# Antibody variants against a DUF6883 domain-containing protein

The target is a DUF6883 domain-containing protein from Methylobacteriaceae: MSLDDQPTSWLIDQDKITKYLLNLTHRSGGPKPRFFLAFGFAIERPQILAHALASHPILNPPGRERTMPLGYPRLVFEGPLETPDGRAPQIRTVWQCEHPTEARFLTAVPLTR

The starting antibody Fv, numbered sequentially along each chain: VH: QVQLQESGPGLVKPSETLSLTCTVSGFSMDLKYFHWVRQAPGKGLEWLGVITLYGRTYYNTPFTSRLTISVDTSKNQFSLKLSSVTAADTAVYYCARAFLFVIEHWGQGTLVTVSS VL: EIVLTQSPDFQSVTPKEKVTITCRASQSVYRRLHWYQQKPDQSPKLLIKHASTLESGIPSRFSGSGSGTDFTLTINSLEAEDAATYYCQQSLRFPFTFGQGTKLEIK

A model of the two together, with the target as the first chain:
């Protein structure tokens, strides 16, 4: 992907929020639901976390491109996440570039202890 | 419909603090970022800074020591303070609302004149 | 800081003509480039976001193109009410910056 074609749309499937990142019973989520809930996100208002995640690339440019030998390129951003409680913890967001102007959210990884 | 309205003194003396408030009406401040932009008479637009949803601020470099942007969500207001003003700070000041940093709504602007 | 340079600074044009305004960035801003219209004594108004996406309620005679460093705003069949100053603005990196403006007048 050319740097001149970096996405302007950041797509997040609602299931990533409600069934994964804020779901305490998700098998693959690990400590992630406890992390996001502790910073003030709530499953009843998933749009708040979705907006914070979509803001993350914009607040923490330009990110890093990762070439994937067997898939679409990825963009990786690291920096503070806007949170309801204002603490703004450091996270990594990972996005898959399936289209020249759009990236799909893959995951968010806490970078703080 | 969303409306933004700047308010504050139109005349400020040199070395004093310029203080403006922007009142947001028509709906919620949620999920929006709030900017201040100014325009000196006959000149172009100059971005001053932004306050994010939960109070983090980013300021244009020349203003980092003089500029404070704050928000009061209970009053649907956000504010600008610019300290130690000079005649070079005479401008129309706009508040603006953005979704994901695309400014989509502008206030009508208020002229602030810095003069003795 | 990313400098945006518009061209021309000023243009006097006849109604119904096609107008092209350019914006060049000092480094790539990808598609995070937006166009605003400011009529005399009015606030700026968003025309085009992300280089080419027309804002709701803006006439289809306005269009935008480009990515990276070179961007164009086009007005097909200029109308009298299009007399205004036009600004490009980048939102890739703080501080956000505007171009110096392009003033269009109607002959």
């Amino acid at each position: 992907m050319s740097l001149d074609d970096q996405p302007t749309s950041w797509l997040i499937d609602q299931d990533k929020i409600t069934k994964y990142l804020l779901n305490l019973t998700h098998r693959s989520g690990g400590p992630k639901p406890r992390f996001f809930l502790a910073f003030g996100f709530a499953i009843e208002r998933p749009q708040i976390l979705a907006h914070a995640l979509a803001s993350h690339p914009i607040l923490n440019p330009p990110g890093r491109e990762r070439t994937m030998p067997l898939g679409y390129p990825r963009l990786v951003f690291e920096g503070p996440l806007e949170t309801p409680d204002g603490r703004a913890p450091q996270i990594r967001t990972v996005w898959q570039c399936e289209h020249p102007t759009e990236a799909r959210f893959l995951t968010a990884v806490p970078l703080t202890r | 419909q969303v409306q933004l309205q700047e308010s504050g003194p139109g005349l400020v003396k040199p070395s004093e603090t310029l203080s403006l408030t922007c009142t947001v009406s028509g709906f919620s401040m949620d999920l929006k970022y709030f900017h201040w932009v100014r325009q000196a008479p006959g000149k172009g637009l100059e971005w001053l800074g932004v306050i994010t949803l939960y109070g983090r601020t980013y300021y244009n470099t020349p203003f980092t020591s003089r500029l404070t942007i704050s928000v009061d969500t209970s009053k649907n207001q956000f504010s600008l303070k610019l300290s130690s003003v000079t005649a070079a700070d005479t401008a129309v000041y706009y508040c603006a609302r953005a979704f994901l940093f695309v400014i989509e709504h502008w206030g009508q602007g208020t002229l602030v004149t810095v003069s003795s | 800081e990313i400098v945006l340079t518009q061209s021309p600074d000023f243009q006097s044009v006849t109604p119904k003509e096609k107008v092209t305004i350019t914006c060049r960035a000092s480094q790539s801003v990808y598609r995070r480039l937006h166009w605003y219209q400011q009529k005399p004594d009015q606030s700026p108004k968003l025309l085009i976001k992300h280089a080419s996406t027309l804002e709701s309620g803006i006439p289809s005679r306005f269009s935008g193109s480009g990515s990276g460093t070179d961007f164009t705003l086009t007005i097909n069949s200029l109308e009298a009410e299009d007399a205004a100053t036009y600004y490009c603005q980048q939102s890739l990196r703080f501080p956000f910056t505007f171009g110096q403006g392009t003033k269009l007048e109607i002959k």

All structures and outcomes here are computed predictions, not laboratory measurements.

## Heavy L to I at position 53, light Y to R at position 30

Heavy L53 rests against target H51, and light Y30 against target L3, D4 and Q6. Should I prioritize this variant?

Result: No, predicted binding falls. No reliable pose emerges to show which edit is responsible.

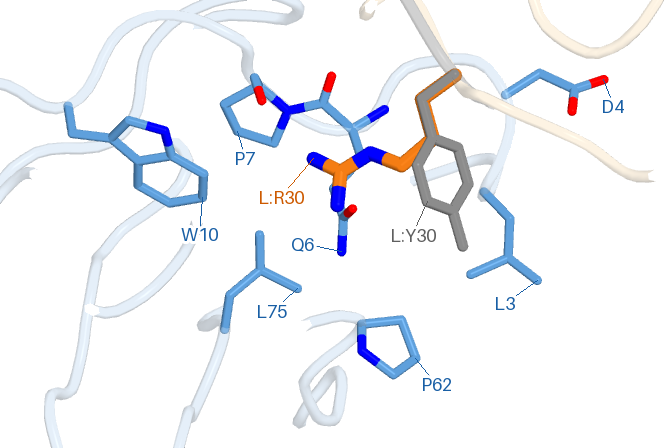
Light Y to R at position 30, overlaid on the earlier pose near target L3, D4 and Q6, with the old side chain gray, the new orange and target residues blue. Here and below, any dashes link polar atoms that lie close in one sampled model; some don't hold up in repeat predictions, and the text doesn't count them.

## Heavy F to N at position 99, light Y to W at position 30

Heavy F99 grazes target H51, while light Y30 covers target L3, D4 and Q6. Do these edits weaken or strengthen binding?

Result: They weaken predicted binding, and the pose is uncertain. Either losing the heavy-chain ring or enlarging the light-chain one could spoil the fit.

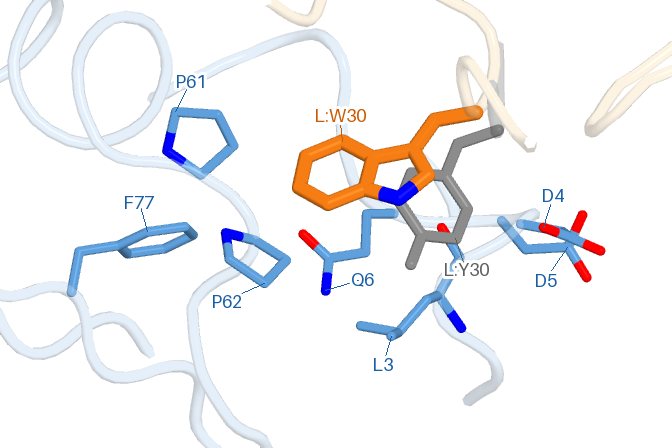
Light Y to W at position 30, near target L3, D4 and Q6.

## Heavy Y to F at position 54, light H to T at position 50

Heavy Y54, in CDR-H2, lies against target T83 and P84, and light H50 meets target T8. Does this variant hold on as well as before?

Result: Yes, it is predicted to hold far better and becomes the best design so far. Heavy F54 adds target I48 and E82 to its contacts, and light T50 keeps target T8. Light R93 reaches target P61, while heavy R56 loses its salt bridge to target E82. Dropping the hydroxyl may let the ring settle against nonpolar surface, though this pair does not separate the edits.

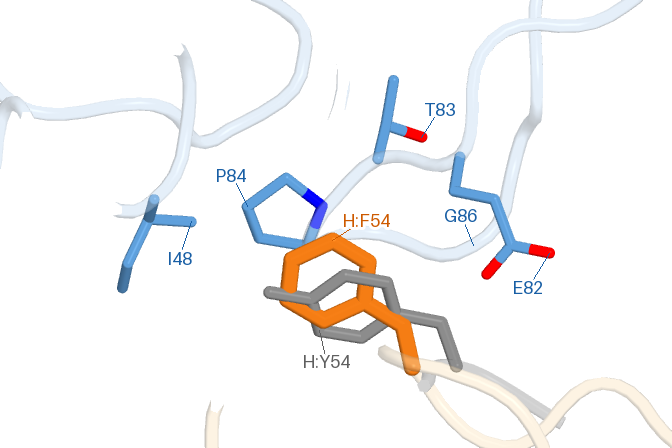
Heavy Y to F at position 54, near target I48, T83 and P84.

## Heavy R to L at position 56, light R to H at position 32

Heavy R56 touches target E82, and light R32 hydrogen-bonds to the backbone of target P57 and I58. What would you anticipate from replacing both?

Result: A large decline in predicted binding, with no dependable pose. The shorter, less positive side chains may miss both sites.

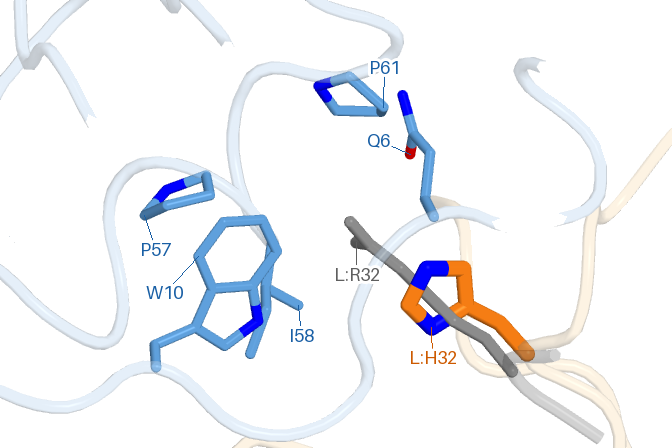
Light R to H at position 32, near target P57 and I58.

## Heavy F to N at position 54, light T to N at position 50

Heavy F54 sits between target I48 and the E82–P84 loop, and light T50 touches target T8. Is this variant a priority to make?

Result: No, computed binding falls sharply and the pose is unresolved. Small, polar asparagine is probably a poor substitute for the ring.

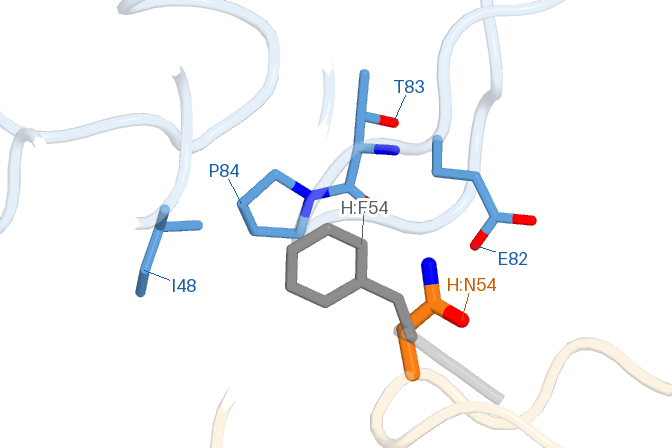
Heavy F to N at position 54, overlaid on the earlier pose near target I48 and P84.

## Light R to E at position 32

Light R32, in CDR-L1, bonds to the backbone of target P57 and I58 and leans on I58. Does glutamate weaken or strengthen binding?

Result: It greatly weakens predicted binding, leaving no trustworthy pose. A likely reason is that glutamate cannot donate hydrogen bonds to backbone carbonyls and would repel them.

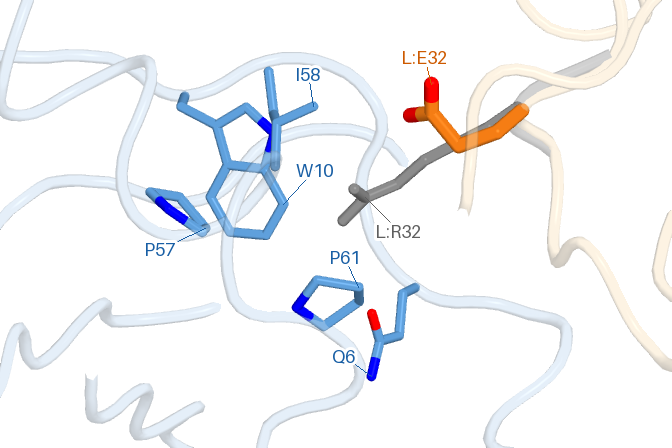
Light R to E at position 32, overlaid on the earlier pose near target P57 and I58.

## Heavy L to A at position 53, light R to Y at position 32

Heavy L53 contacts target A52 and makes a backbone hydrogen bond to target E82. Light R32 bonds to target P57 and I58. Does this variant hold on as well?

Result: No, it is modelled to hold less well. Heavy A53 only brushes target H51, and light Y32 turns to target T8 and the P7 backbone. Light Y30 and R31 lose packing against target P62 and D5, respectively, which may contribute.

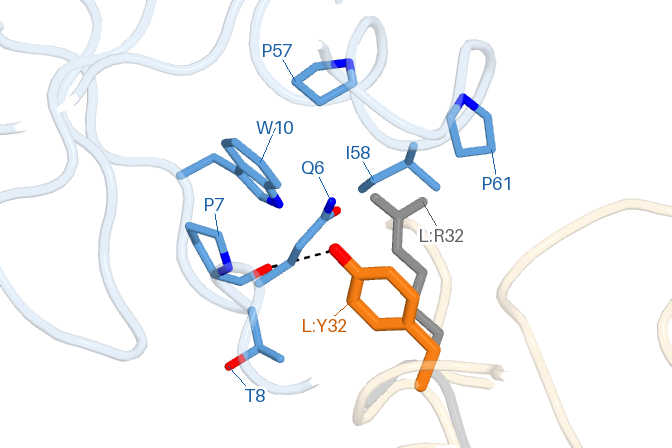
Light R to Y at position 32, near target P7, T8 and I58.

## Heavy F to S at position 101

Heavy F101, in CDR-H3, presses against target I58 and L59. If you tried serine, what would you expect?

Result: An improvement in predicted binding, and the edit is carried forward. Heavy S101 hardly reaches target I58, and heavy Y33 and L100 lose some helix packing, but heavy Y58 gains a hydrogen bond to target E82. These contacts do not readily explain the gain.

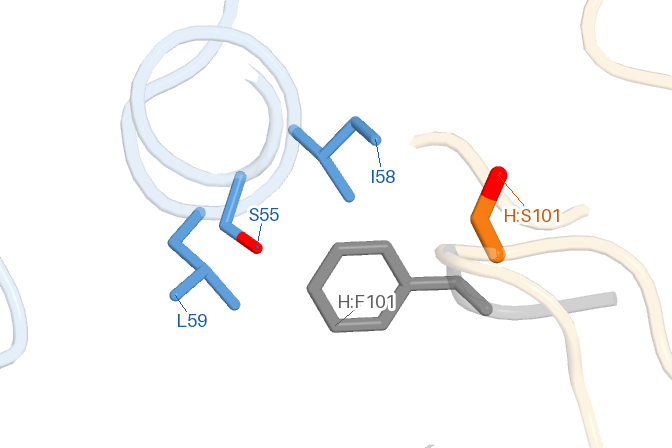
Heavy F to S at position 101, near target I58 and L59.

## Light S to Q at position 28, light R to E at position 31

Light S28 skims target D4. Light R31 forms a salt bridge with target D5 and bonds to the target P100 backbone. Should I prioritize these edits?

Result: No, predicted binding drops steeply, with no clear pose. Glutamate is plausibly repelled by this acidic loop, although the other edit may also matter.

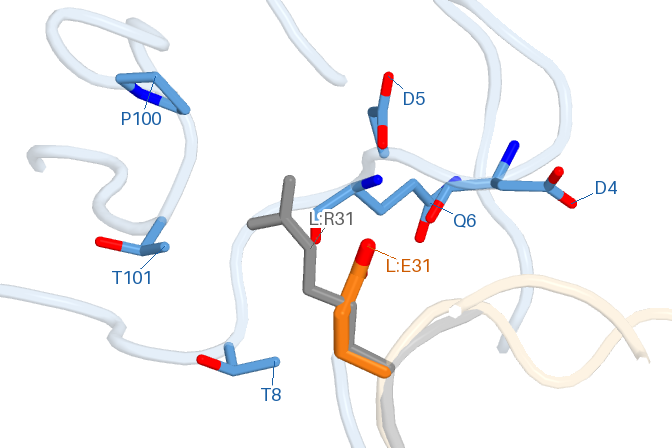
Light R to E at position 31, overlaid on the earlier pose near target D4, D5 and P100.

## Heavy F to Y at position 54

Heavy F54 nestles among target I48, E82, T83 and P84. Does restoring the hydroxyl weaken or strengthen binding?

Result: It greatly weakens modelled binding, and the pose becomes uncertain. This lone edit suggests that the site accommodates a polar ring tip poorly, and that phenylalanine drove the earlier paired gain.

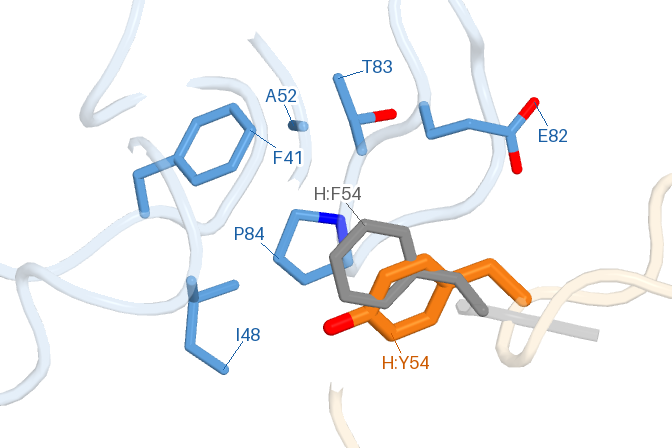
Heavy F to Y at position 54, near target F41, I48 and A52.

## Heavy D to E at position 30, light T to H at position 50

Heavy D30, in CDR-H1, has no lasting target contact, and light T50 touches target T8. Does this variant hold on as well?

Result: Yes, it is predicted to hold better and becomes the best design so far. Heavy E30 forms a salt bridge with target R45 and touches I48, while light H50 keeps target T8. Glutamate's longer reach may help, but neither edit is tested alone.

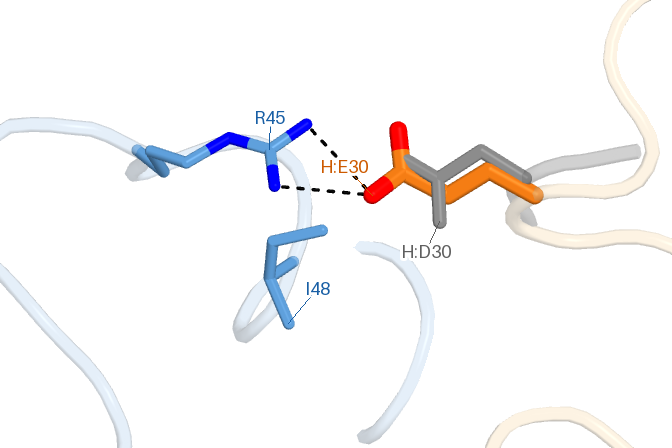
Heavy D to E at position 30, near target R45 and I48.

## Heavy F to Y at position 54, light Y to V at position 30

Heavy F54 spans target I48 and E82–P84, and light Y30 covers target L3, D4, Q6 and P62. What outcome would you anticipate?

Result: A large decline in computed binding. Heavy Y54 retains only target T83 and P84, and light V30 only target D4 and Q6. The hydroxyl probably interferes again, and valine offers less packing surface.

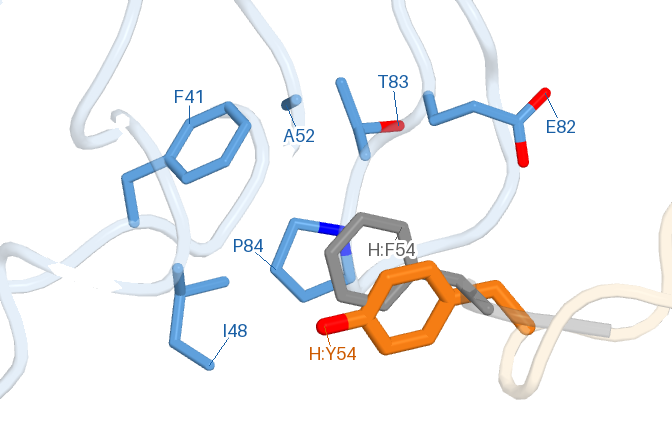
Heavy F to Y at position 54, near target I48, T83 and P84.

## Heavy Y to D at position 33, heavy S to F at position 101

Heavy Y33 hydrogen-bonds to target S55, and heavy S101 grazes target I58. Should this variant take priority?

Result: Yes, predicted binding rises, and both edits are kept. Heavy D33 has no stable contact, but heavy F101 regains target I58 and L59. Heavy E30 bonds to target Q47, and heavy F54 reaches target A52. Since serine is preferred alongside heavy Y33, shrinking that residue may make room for phenylalanine.

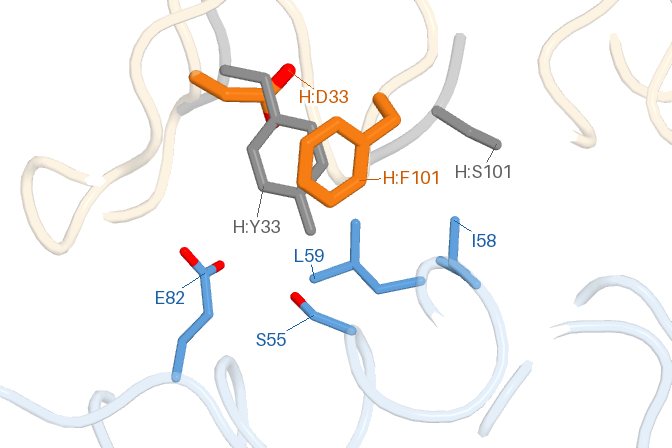
Heavy S to F at position 101 and Y to D at position 33, near target S55, I58 and L59.

## Heavy L to V at position 31, light F to N at position 94

Heavy L31 lies against target Q47 and H51, and light F94, in CDR-L3, against target L59. Do these edits weaken or strengthen binding?

Result: They severely weaken predicted binding. Heavy V31 keeps both partners, whereas light N94 loses target L59, so lost hydrophobic packing there is the likelier cause.

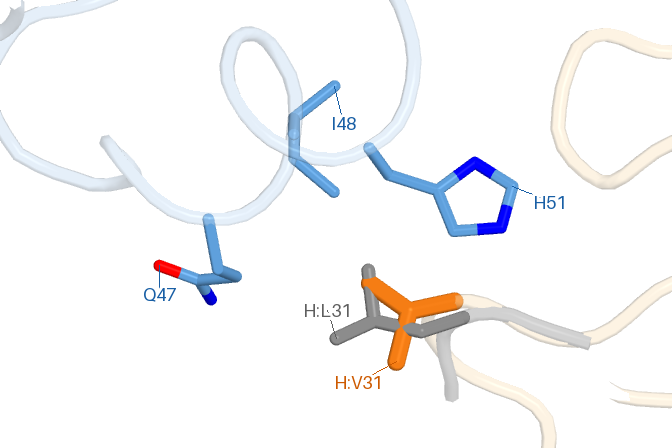
Heavy L to V at position 31, near target Q47, I48 and H51.

## Light S to L at position 28, light R to I at position 32

Light S28 hydrogen-bonds to target D4, and light R32 to the backbone of target P57 and I58. Does this variant still hold on as well?

Result: No, it is expected to hold less well. Light L28 only skims target D4, and light I32 target P7 and T8. Neither side chain can hydrogen-bond, which probably explains the decline.

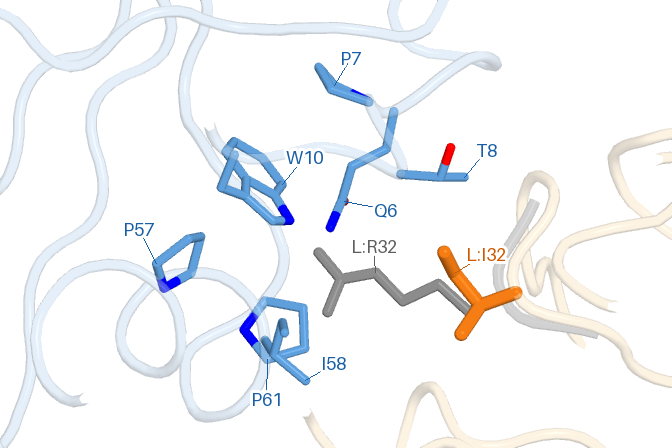
Light R to I at position 32, near target P7, T8 and I58.

## Heavy L to A at position 53, light R to Y at position 32, in a new background

In the best design so far, heavy L53 touches target H51, and light R32 bonds to target P57 and I58. What would you anticipate from this pair now?

Result: Essentially no change in predicted binding, and the edits are not kept. Heavy A53 brushes target H51. Light Y32 again meets target P7 and T8, but also touches I58 and hydrogen-bonds to W10, perhaps compensating for the arginine.

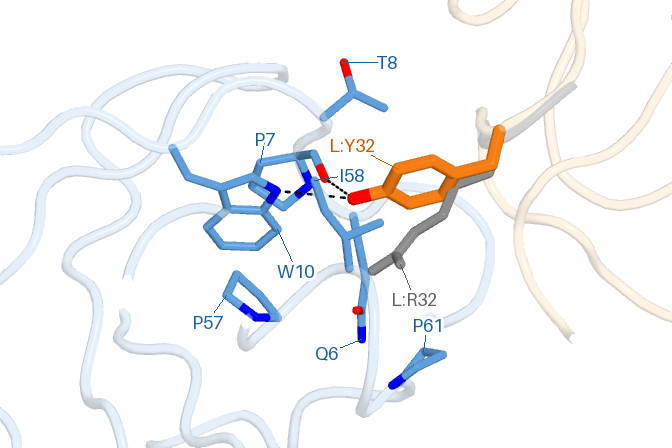
Light R to Y at position 32, near target P7, W10 and I58.

## Heavy L to N at position 100, light F to M at position 94

Heavy L100 lies along helical target residues H51, A54, S55 and I58, and light F94 meets target L59. Should I prioritize this pair?

Result: No, predicted binding falls sharply. Heavy N100 keeps only target I58, and light M94 scarcely reaches target L59. Both losses of hydrophobic packing may contribute.

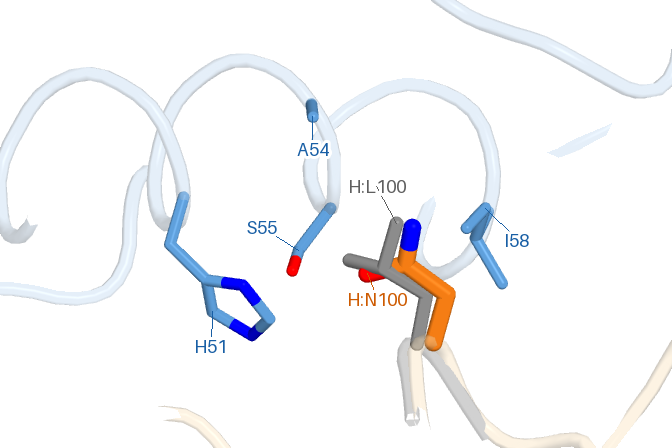
Heavy L to N at position 100, near target H51, A54, S55 and I58.

## What does this target want from a binder?

The best design overall is: VH: QVQLQESGPGLVKPSETLSLTCTVSGFSMELKDFHWVRQAPGKGLEWLGVITLFGRTYYNTPFTSRLTISVDTSKNQFSLKLSSVTAADTAVYYCARAFLFVIEHWGQGTLVTVSS VL: EIVLTQSPDFQSVTPKEKVTITCRASQSVYRRLHWYQQKPDQSPKLLIKHASTLESGIPSRFSGSGSGTDFTLTINSLEAEDAATYYCQQSLRFPFTFGQGTKLEIK

It is predicted to bind far better than the start. Its net edits are all in the heavy chain: D to E at position 30, Y to D at position 33 and Y to F at position 54.

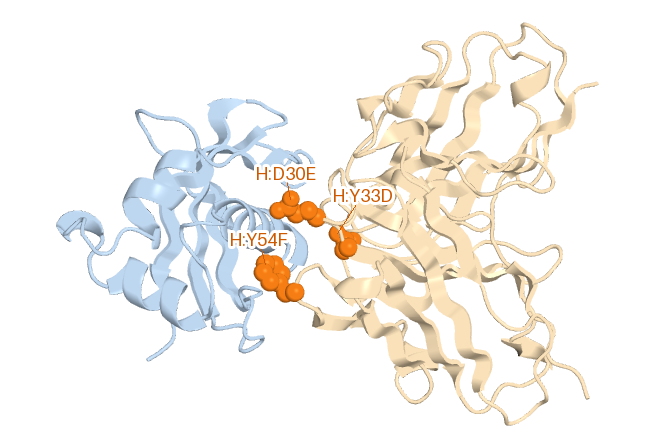
The final complex, with the target pale blue, the binder pale orange and side chains that differ from the start as orange spheres.

The predictions most clearly favor phenylalanine at heavy 54, between target F41, I48, A52 and the E82–P84 loop. They also favor hydrophobic cover of target H51 through L59 by heavy L100 and light F94, though that evidence comes from paired edits. Heavy 101 appears to depend on context, with serine favored alongside heavy Y33 and phenylalanine doing well alongside heavy D33. Glutamate at heavy 30 can reach target R45 or Q47.

In CDR-L1, the predictions favor keeping light Y30 against the target's N-terminal loop, a positive light R31 beside target D5, and a long hydrogen-bond donor at light 32. Arginine serves there, and tyrosine matches it only in the later paired variant. They disfavor a hydroxyl on the heavy 54 ring, acidic residues at light 31 or 32, and asparagine in place of the hydrophobic side chains at heavy 54, heavy 100 or light 94.